# Side-chain swaps in an antibody Fv against an archaeal CRM domain-containing protein

The target was a CRM domain-containing protein from Archaea.

Target sequence: MMKAPLHIIKYAKNRDLLVSLRIGKEGVTDSLIKELDAQLRSKNIIKLKANKQILASSEQRNTVFLDLANSTNSSLIFQRGNVAVYWRPK

Starting Fv: VH: EVQLVESGGGLVQPGGSLRLSCAASGYTFRTHHVNWVRQAPGKGLEWVGRIFPVISRTQYSGKFKGRFTISADTSKNTAYLQMNSLRAEDTAVYYCARIGSLIDINKRVWGQGTLVTVSS VL: DIQMTQSPSSLSASVGDRVTITCRSSQSLDNFYAREYLEWYQQKPGKAPKLLIYKVSSLQSGVPSRFSGSGSGTDFTLTISSLQPEDFATYYCFQLLNHIITFGQGTKVEIK

Predicted structure:
């Protein structure tokens, strides 16, 4: 995992950063991964949220969120509950 | 039931090229990394690189300096390793494998390996 | 690329012995999610590797409880509490960091 600069980490925790991608009842799909990759290509910081009850446990959430970073060549720089923030420097 | 099967190994002269195939079955190919790992006779495991097929995202070990290229054809559930400018030290069994994911740990699988021999 | 250095390169031990294999990373793994990707593999001659331990210390399904993993920082350990005849194999540590996978050079365990 590449270290993010402190200002990027602070922005990742900022409540003004809007959720731009959600994991719905179909879970992690081809279209979700393609969309996350496309958004990271356009913007280097992306906030993603799993809809309520889609990821039942803290461990499942951590595993899925880390694996999405792995899949999109990005860094998971913030995670709390059902929310994850990804960073991919341009 | 999850299977990876390598093919395309054989004897090749130094400086030559060879393309290996990794045919996948029993799982959703496009959303899991396919890794290439090689092992020279009597030596350890060496990661070559990987691809995430649905977005064609690749990573490579720096050791190969762009000599090897990984690709995938999602319509054929097959990943490829294109090897160019081959050297004697590239002689190895080449495996494809599903490794390095935290999801579905119990579904890790390695192929049987295919031997590449680089000699005059 | 991170480097993973195993010690020893080989060892010989008797059935029932406690065996310890260490793996040292070229960077501390404490300040990253990198610990989640620290693994141990077993490989027998002519076979593909088999996962034993993931996330530093989690035992893979079907792996006997005599295997355990531990460590932090740069230093990680695989322990076999009571060596069995079927444990004759080569063992590799594994790391995924910055989207690059690295194996240690391996430790061959021979039974006397």
């Amino acid at each position: 995992m590449m270290k993010a600069p402190l200002h990027i980490i602070k922005y990742a925790k900022n409540r003004d950063l809007l959720v731009s991608l959600r994991i719905g009842k179909e879970g992690v799909t081809d279209s979700l991964i393609k969309e996350l990759d496309a958004q990271l290509r356009s913007k280097n910081i992306i906030k993603l949220k799993a809809n309520k009850q889609i990821l039942a446990s803290s461990e499942q959430r951590n595993t899925v969120f880390l694996d999405l970073a792995n899949s999109t060549n990005s860094s998971l720089i913030f995670q709390r509950g059902n929310v994850a923030v990804y960073w991919r420097p341009k | 039931e999850v299977q990876l099967v390598e093919s395309g190994g054989g004897l090749v002269q130094p400086g030559g090229s060879l393309r290996l195939s990794c045919a996948a079955s029993g799982y959703t190919f496009r959303t899991h990394h396919v890794n290439w790992v090689r092992q020279a006779p009597g030596k350890g495991l060496e990661w070559v690189g990987r691809i995430f097929p649905v977005i064609s995202r690749t990573q490579y070990s720096g050791k190969f300096k762009g000599r090897f290229t990984i690709s995938a054809d999602t319509s054929k559930n097959t990943a490829y390793l294109q090897m160019n400018s081959l050297r004697a030290e590239d002689t190895a069994v080449y495996y494809c494998a599903r490794i390095g994911s935290l999801i579905d740990i119990n579904k890790r699988v390695w192929g049987q390996g295919t031997l590449v021999t680089v000699s005059s | 690329d991170i480097q993973m250095t195993q010690s020893p390169s080989s060892l010989s031990a008797s059935v029932g012995d406690r065996v310890t294999i260490t793996c040292r990373s070229s960077q501390s793994l404490d300040n990253f999610y990198a610990r989640e990707y620290l693994e141990w593999y077993q490989q027998k001659p002519g076979k593909a590797p088999k996962l034993l331990i993931y996330k530093v210390s989690s035992l893979q399904s079907g792996v006997p409880s005599r295997f355990s993993g531990s460590g932090s920082g740069t230093d990680f350990t695989l322990t076999i509490s009571s060596l069995q005849p079927e444990d004759f194999a080569t063992y590799y540590c594994f790391q995924l960091l910055n989207h690059i996978i690295t194996f240690g050079q391996g430790t061959k365990v021979e039974i006397k």

All structures were generated computationally, and every effect on binding was predicted from those structures rather than measured.

## 1. H:I55W

With H:I55W, predicted binding suffered badly. (H: and L: mark the binder's heavy and light chains, unprefixed residues are the target's, and numbering is sequential along each chain.) In CDR-H2, H:I55 had nestled against I33, K34 and D37. The tryptophan candidate could not be placed reliably, so its contacts were unknown, but the broad indole was perhaps too large for this spot. The starting design remained the incumbent.

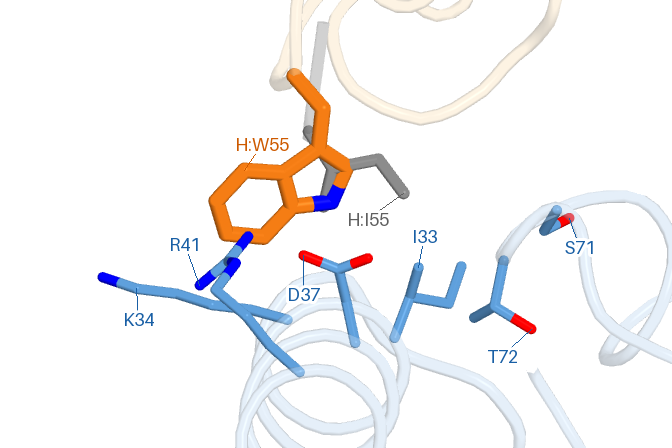
H:I55W near target I33, K34 and D37, with the old side chain in gray, the new one in orange and target residues in blue. Each close-up shows one of several predicted models, with close polar atoms joined by dashes; the description keeps to bonds found in a majority of the models.

## 2. H:R30K

It seemed that H:R30K left predicted affinity about where it was. Arginine and lysine at this CDR-H1 position both lay against D30 and formed a salt bridge with it, suggesting that either positive group served. Elsewhere, L:L97 came into contact with M1, without evident benefit. The swap was not kept.

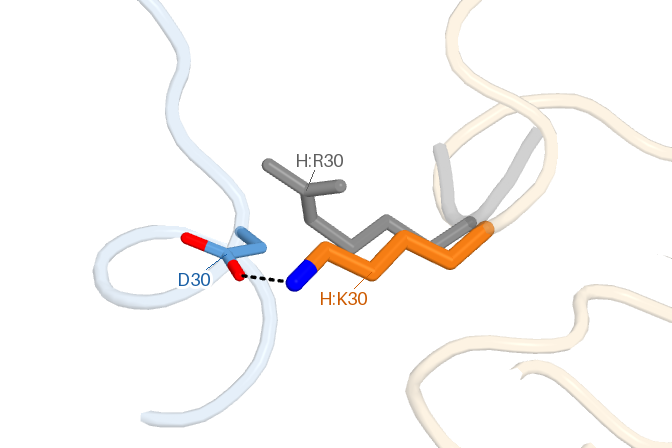
H:R30K beside target D30.

## 3. H:I103L

The H:I103L candidate's modelled binding paralleled the incumbent's. In CDR-H3, leucine covered T63, V64 and D67 just as isoleucine had, as might be expected of hydrophobic side chains differing only in their branching. The backbone hydrogen bond from H:G100 to N70 disappeared at no apparent net cost. H:I103 was retained.

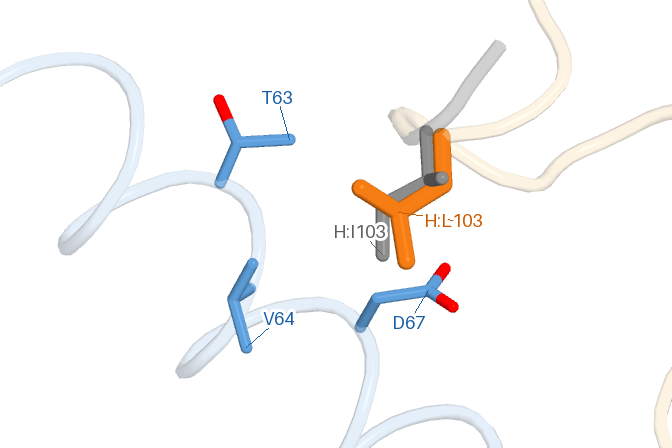
H:I103L with target T63, V64 and D67.

## 4. H:L102G

With H:L102G applied, computed binding was greatly reduced. H:L102, in CDR-H3, had rested its side chain on L66 while its backbone hydrogen-bonded to D67. The glycine candidate gave no trustworthy bound arrangement. Removing the side chain presumably cost hydrophobic contact, and glycine's flexibility may also have loosened the loop. The incumbent stood.

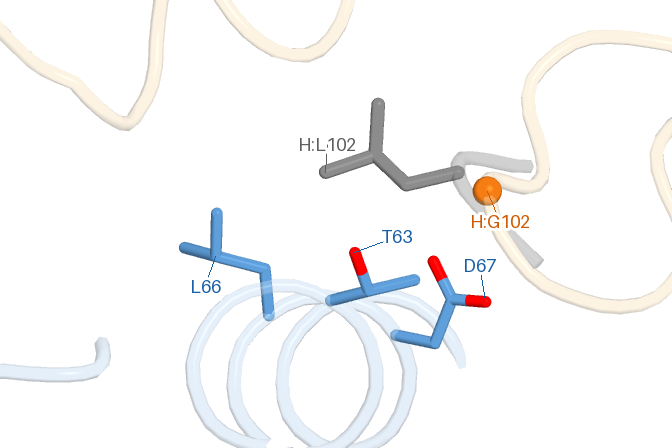
H:L102G near target T63, L66 and D67.

## 5. L:Y33N

L:Y33N made the Fv a tighter predicted binder than the incumbent. The CDR-L1 tyrosine had touched M1, L66 and L76, whereas asparagine touched only L66, and the H:G100 backbone bond to N70 was also lost. These losses did not explain the gain. Possibly a rigid aromatic ring fitted awkwardly here despite the surface it covered. This candidate became the incumbent.

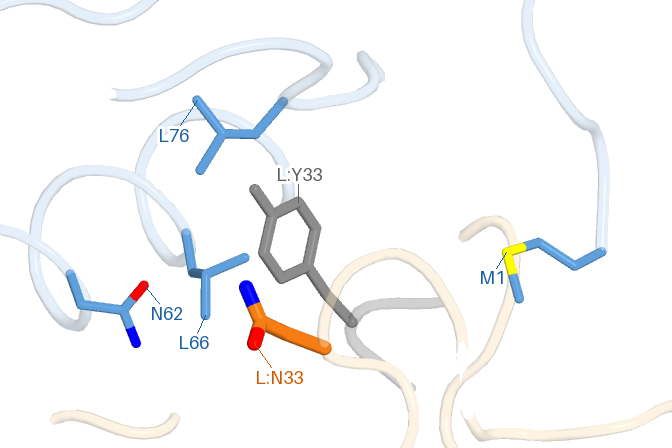
L:Y33N among target M1, L66 and L76.

## 6. H:T28N

When H:T28N was made, predicted binding went up. Threonine at this CDR-H1 position had made no lasting contact with the target, but asparagine hydrogen-bonded to D30. Its amide extends farther than threonine's hydroxyl, which may have brought a donor within reach of the carboxylate. H:T31 also settled against D30, while H:I103 lost touch with T63. The swap was carried forward with L:Y33N.

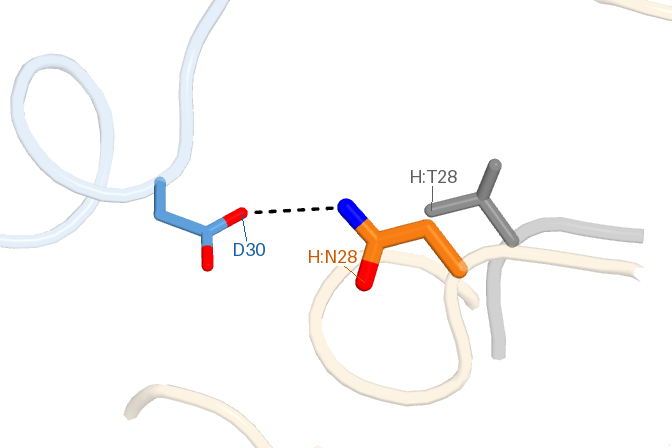
H:T28N next to target D30.

## 7. L:Y37I

In the case of L:Y37I, modelled binding suffered severely. In the incumbent, this CDR-L1 tyrosine hydrogen-bonded to D67. Isoleucine, shorter and lacking a hydroxyl, had no consistent target partner, and new contact between L:H99 and S74 did not compensate. The missing bond was a plausible cause, although the ring may also have supported neighbouring loops. L:Y37 stayed.

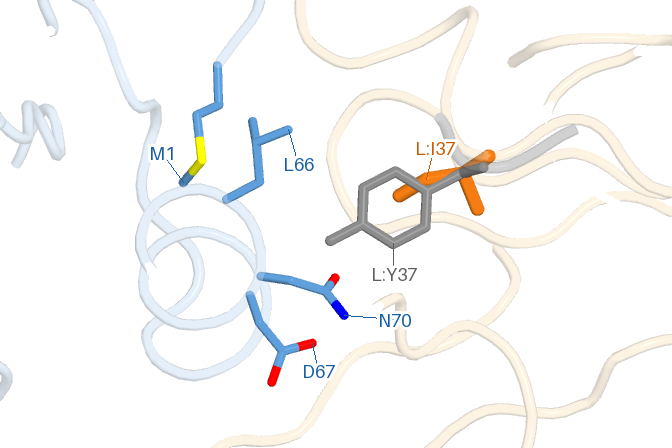
L:Y37I with target L66, D67 and N70.

## 8. H:I55R

It appeared that H:I55R left computed affinity far lower. Isoleucine had fitted against I33, K34, D37 and T72. Arginine kept only D37, forming a salt bridge but bringing its own positive charge close to R41. The H:N28 bond to D30 and the packing of H:R30 against D30 both vanished, although H:R57 was no longer near the like charge of R41. The salt bridge was apparently a poor trade for a compact hydrophobic fit, and the candidate was dropped.

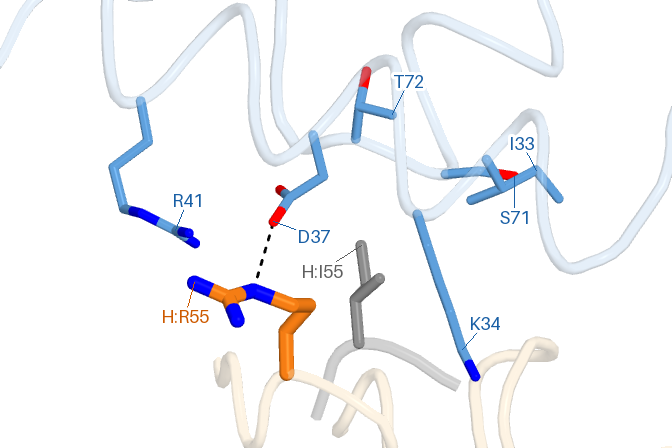
H:I55R among target I33, K34, D37, R41 and T72.

## 9. H:F52L

The H:F52L candidate outperformed the incumbent in predicted binding. In CDR-H2, phenylalanine had contacted I33 and S71. Leucine kept S71, while nearby H:V54 took up contact with I33. The loop may have settled a little differently in this background, but the contacts gave no clear reason for the gain. The swap joined the incumbent.

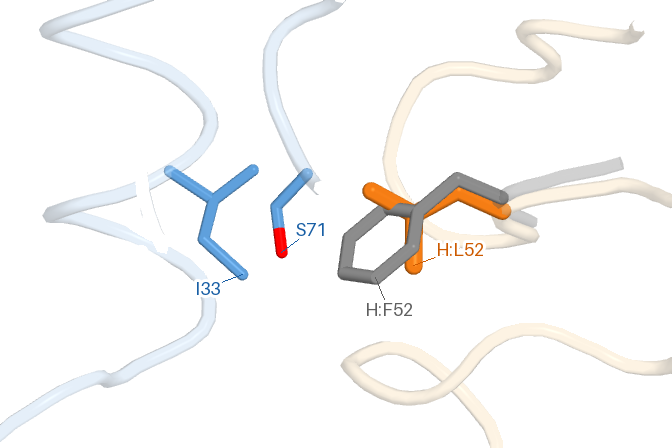
H:F52L beside target I33 and S71.

## 10. H:L102W

With H:L102W in place, binding was predicted to be much reduced. Tryptophan preserved leucine's contact with L66 and the backbone bond to D67, and it reached T63 as well, so the contacts did not account for the drop. Since glycine had also fared badly, the site seemed to prefer a medium-sized hydrophobic side chain. H:L102 was kept.

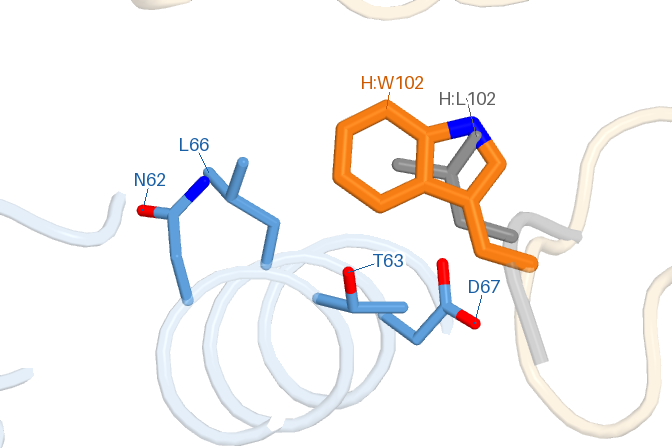
H:L102W with target N62, T63, L66 and D67.

## 11. L:S28N

L:S28N made the Fv neither a tighter nor a looser binder in the predictions. Neither serine nor asparagine at this CDR-L1 position engaged the target persistently, which probably explained the indifference. Across the interface, H:R57 no longer sat close to R41, with no net benefit. The incumbent was unchanged.

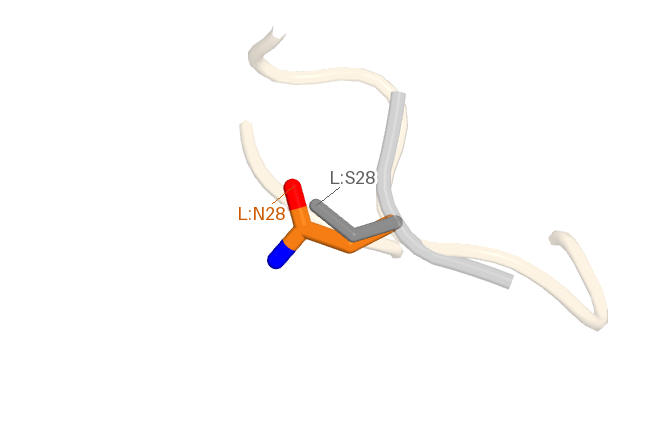
L:S28N, with no target residue near enough to be drawn.

## 12. L:N33S

When L:N33S was introduced, expected binding stayed put. In the current incumbent, L:N33 lay against L66 and hydrogen-bonded to the backbone of L76. Serine merely grazed M1 and L66. That suggested the bond contributed little, and that the earlier gain here owed more to removing tyrosine than to installing asparagine. L:N33 remained.

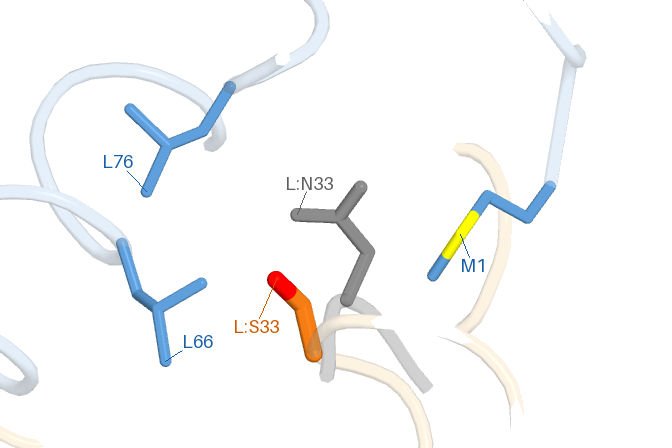
L:N33S near target M1, L66 and L76.

## 13. H:R30Y

As for H:R30Y, predicted binding suffered. Arginine had lain alongside D30 in a salt bridge, whereas uncharged tyrosine made only glancing contact with it. Together with the tolerated lysine, this pointed to positive charge as the useful feature opposite the aspartate. The swap was discarded.

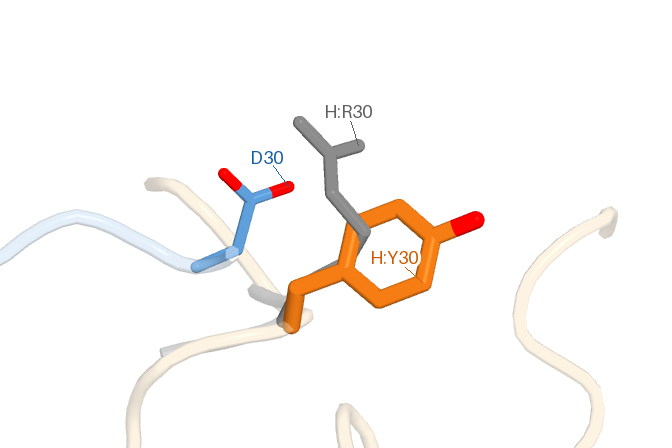
H:R30Y beside target D30.

## 14. L:N33R

L:N33R seemed to leave modelled affinity where it was. Arginine kept the contact with L66 and replaced asparagine's bond to the L76 backbone with hydrogen bonds to Q79 and the N62 backbone. Meanwhile H:H33 lost contact with N70, and L:L97 with M1. Gains and losses may have cancelled, or the position may simply have accepted varied polar, non-aromatic side chains. The incumbent held.

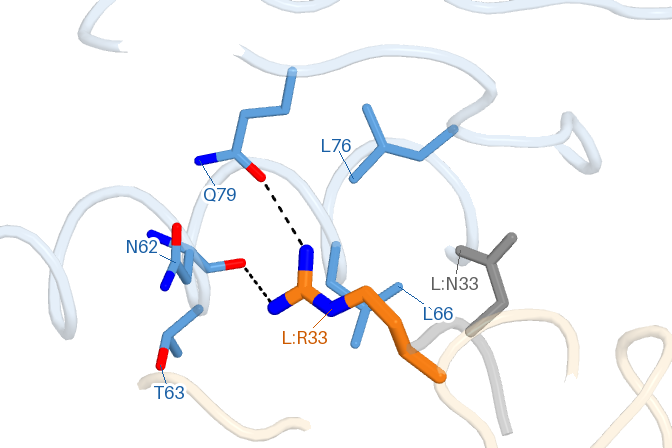
L:N33R among target N62, L66, L76 and Q79.

## 15. H:I55A

The H:I55A candidate's computed binding fell short of the incumbent's. Isoleucine had spanned I33, K34 and D37, but alanine's methyl group held no stable contact. With tryptophan and arginine also unfavourable, the likeliest reading was that this site needed enough hydrophobic bulk to reach the target helix, in a compact shape. H:I55 stayed.

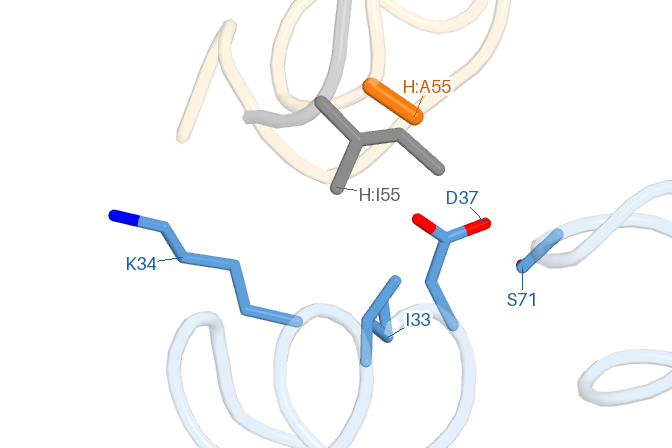
H:I55A with target I33, K34 and D37.

## 16. H:T31R

With H:T31R applied, predicted binding was enhanced. The CDR-H1 threonine had touched D30 and I33. Arginine kept I33 and extended to form a salt bridge with D67 and a hydrogen bond with S71, so its length and charge plausibly suited the span between the target helices.

CDR-H2 gained contacts too: H:R50 bonded to the N70 backbone, H:R57 met T72, and the H:T58 backbone bonded to N73. Lost were the H:N28 bond to D30, the H:L102 backbone bond to D67 and the H:I103 contact with V64. The benefit may therefore have reflected a wider resettling. This candidate became the incumbent.

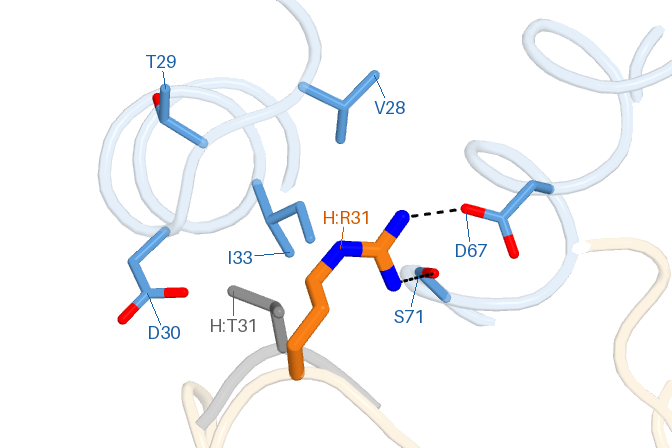
H:T31R among target D30, I33, D67 and S71.

## 17. H:R57P

H:R57P made the Fv a looser predicted binder than the incumbent. The CDR-H2 arginine had formed a salt bridge with D37 and leaned on T72 and N73, despite the nearby positive charges of R41 and R88. Proline only brushed S71.

Hydrogen bonds from H:R50 to the N70 backbone, and from H:Q59 and the H:T58 backbone to N73, also disappeared. New ones from H:N28 to D30 and L:K55 to T63 did not make up the difference. Besides removing the salt bridge, proline may have distorted the local backbone. H:R57 was retained.

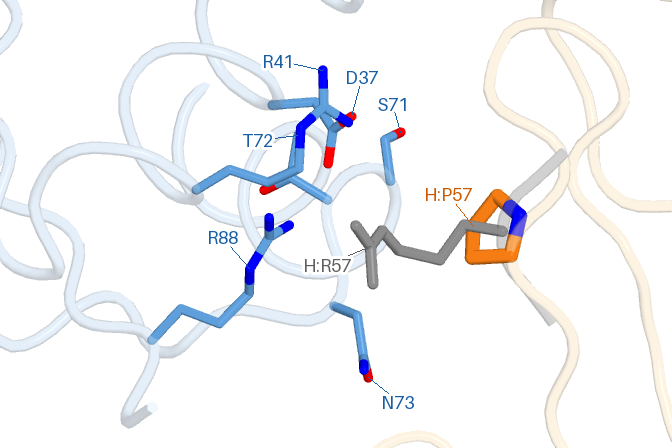
H:R57P near target D37, R41, S71, T72, N73 and R88.

## 18. H:L52F

When H:L52F restored the original phenylalanine, modelled binding stayed roughly level. The ring kept leucine's contact with S71 and regained I33. H:R31 switched partners, leaving D67 and S71 to form a salt bridge with D30, touch V28 and hydrogen-bond to the V28 backbone. H:R50 lost its bond to the N70 backbone. Leucine's earlier advantage thus seemed to depend on its surroundings, perhaps because H:R31 could now adapt to either neighbour. H:L52 was kept.

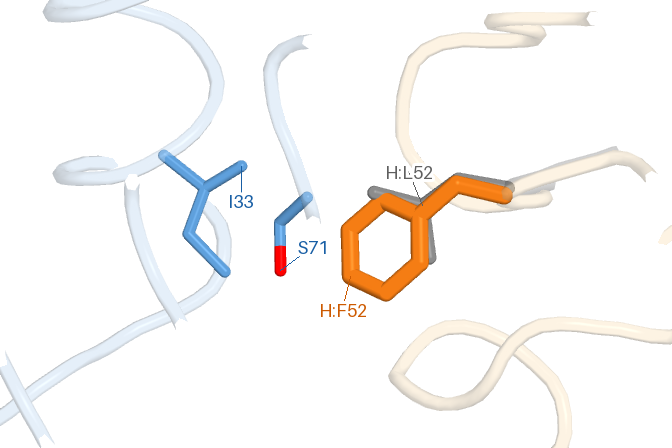
H:L52F beside target I33 and S71.

## The best design and what the target wanted

The best design carried H:T28N/H:T31R/H:F52L/L:Y33N. It was predicted to bind far better than the starting Fv, and its interface was modelled with confidence.

Final Fv: VH: EVQLVESGGGLVQPGGSLRLSCAASGYNFRRHHVNWVRQAPGKGLEWVGRILPVISRTQYSGKFKGRFTISADTSKNTAYLQMNSLRAEDTAVYYCARIGSLIDINKRVWGQGTLVTVSS VL: DIQMTQSPSSLSASVGDRVTITCRSSQSLDNFNAREYLEWYQQKPGKAPKLLIYKVSSLQSGVPSRFSGSGSGTDFTLTISSLQPEDFATYYCFQLLNHIITFGQGTKVEIK

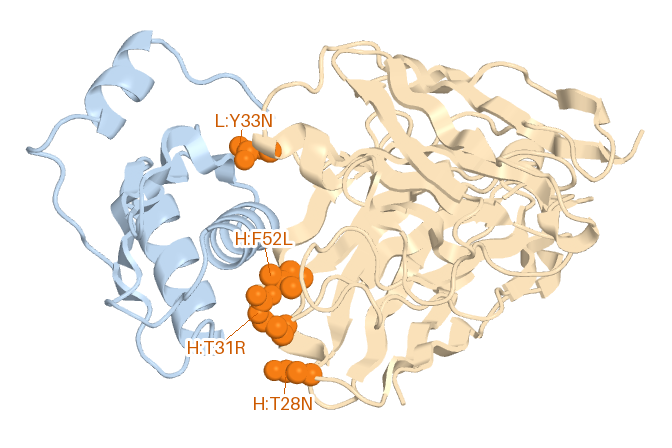
The whole final complex, with the target in pale blue, the binder in pale orange and the side chains changed from the start as orange spheres.

The predictions favoured positive side chains facing the target's aspartates: arginine or lysine at H:30 for D30, arginine at H:31 for D67, and arginine at H:57 for D37. Hydrogen-bond donors were also preferred, namely asparagine at H:28 and tyrosine at L:37, although neither held a steady target contact in the final model. H:H33, H:R50, H:Q59 and L:H99 engaged the stretch from N70 to S74, but their preferences went untested.

Hydrophobic positions appeared to need the appropriate size. Isoleucine was favoured at H:55, against I33, K34 and D37, and leucine at H:102, against L66. There was more latitude at H:103, which took isoleucine or leucine, and at H:52, where phenylalanine matched leucine once H:R31 was present. At L:33, asparagine, serine and arginine performed alike.

The predictions argued against shrinking or enlarging H:I55 and H:L102, replacing L:Y37 with isoleucine, putting proline at H:57, and placing tyrosine at H:30 or L:33. Added contact alone was a poor guide, since both a new salt bridge at H:55 and wider coverage at H:102 came with much weaker predicted binding.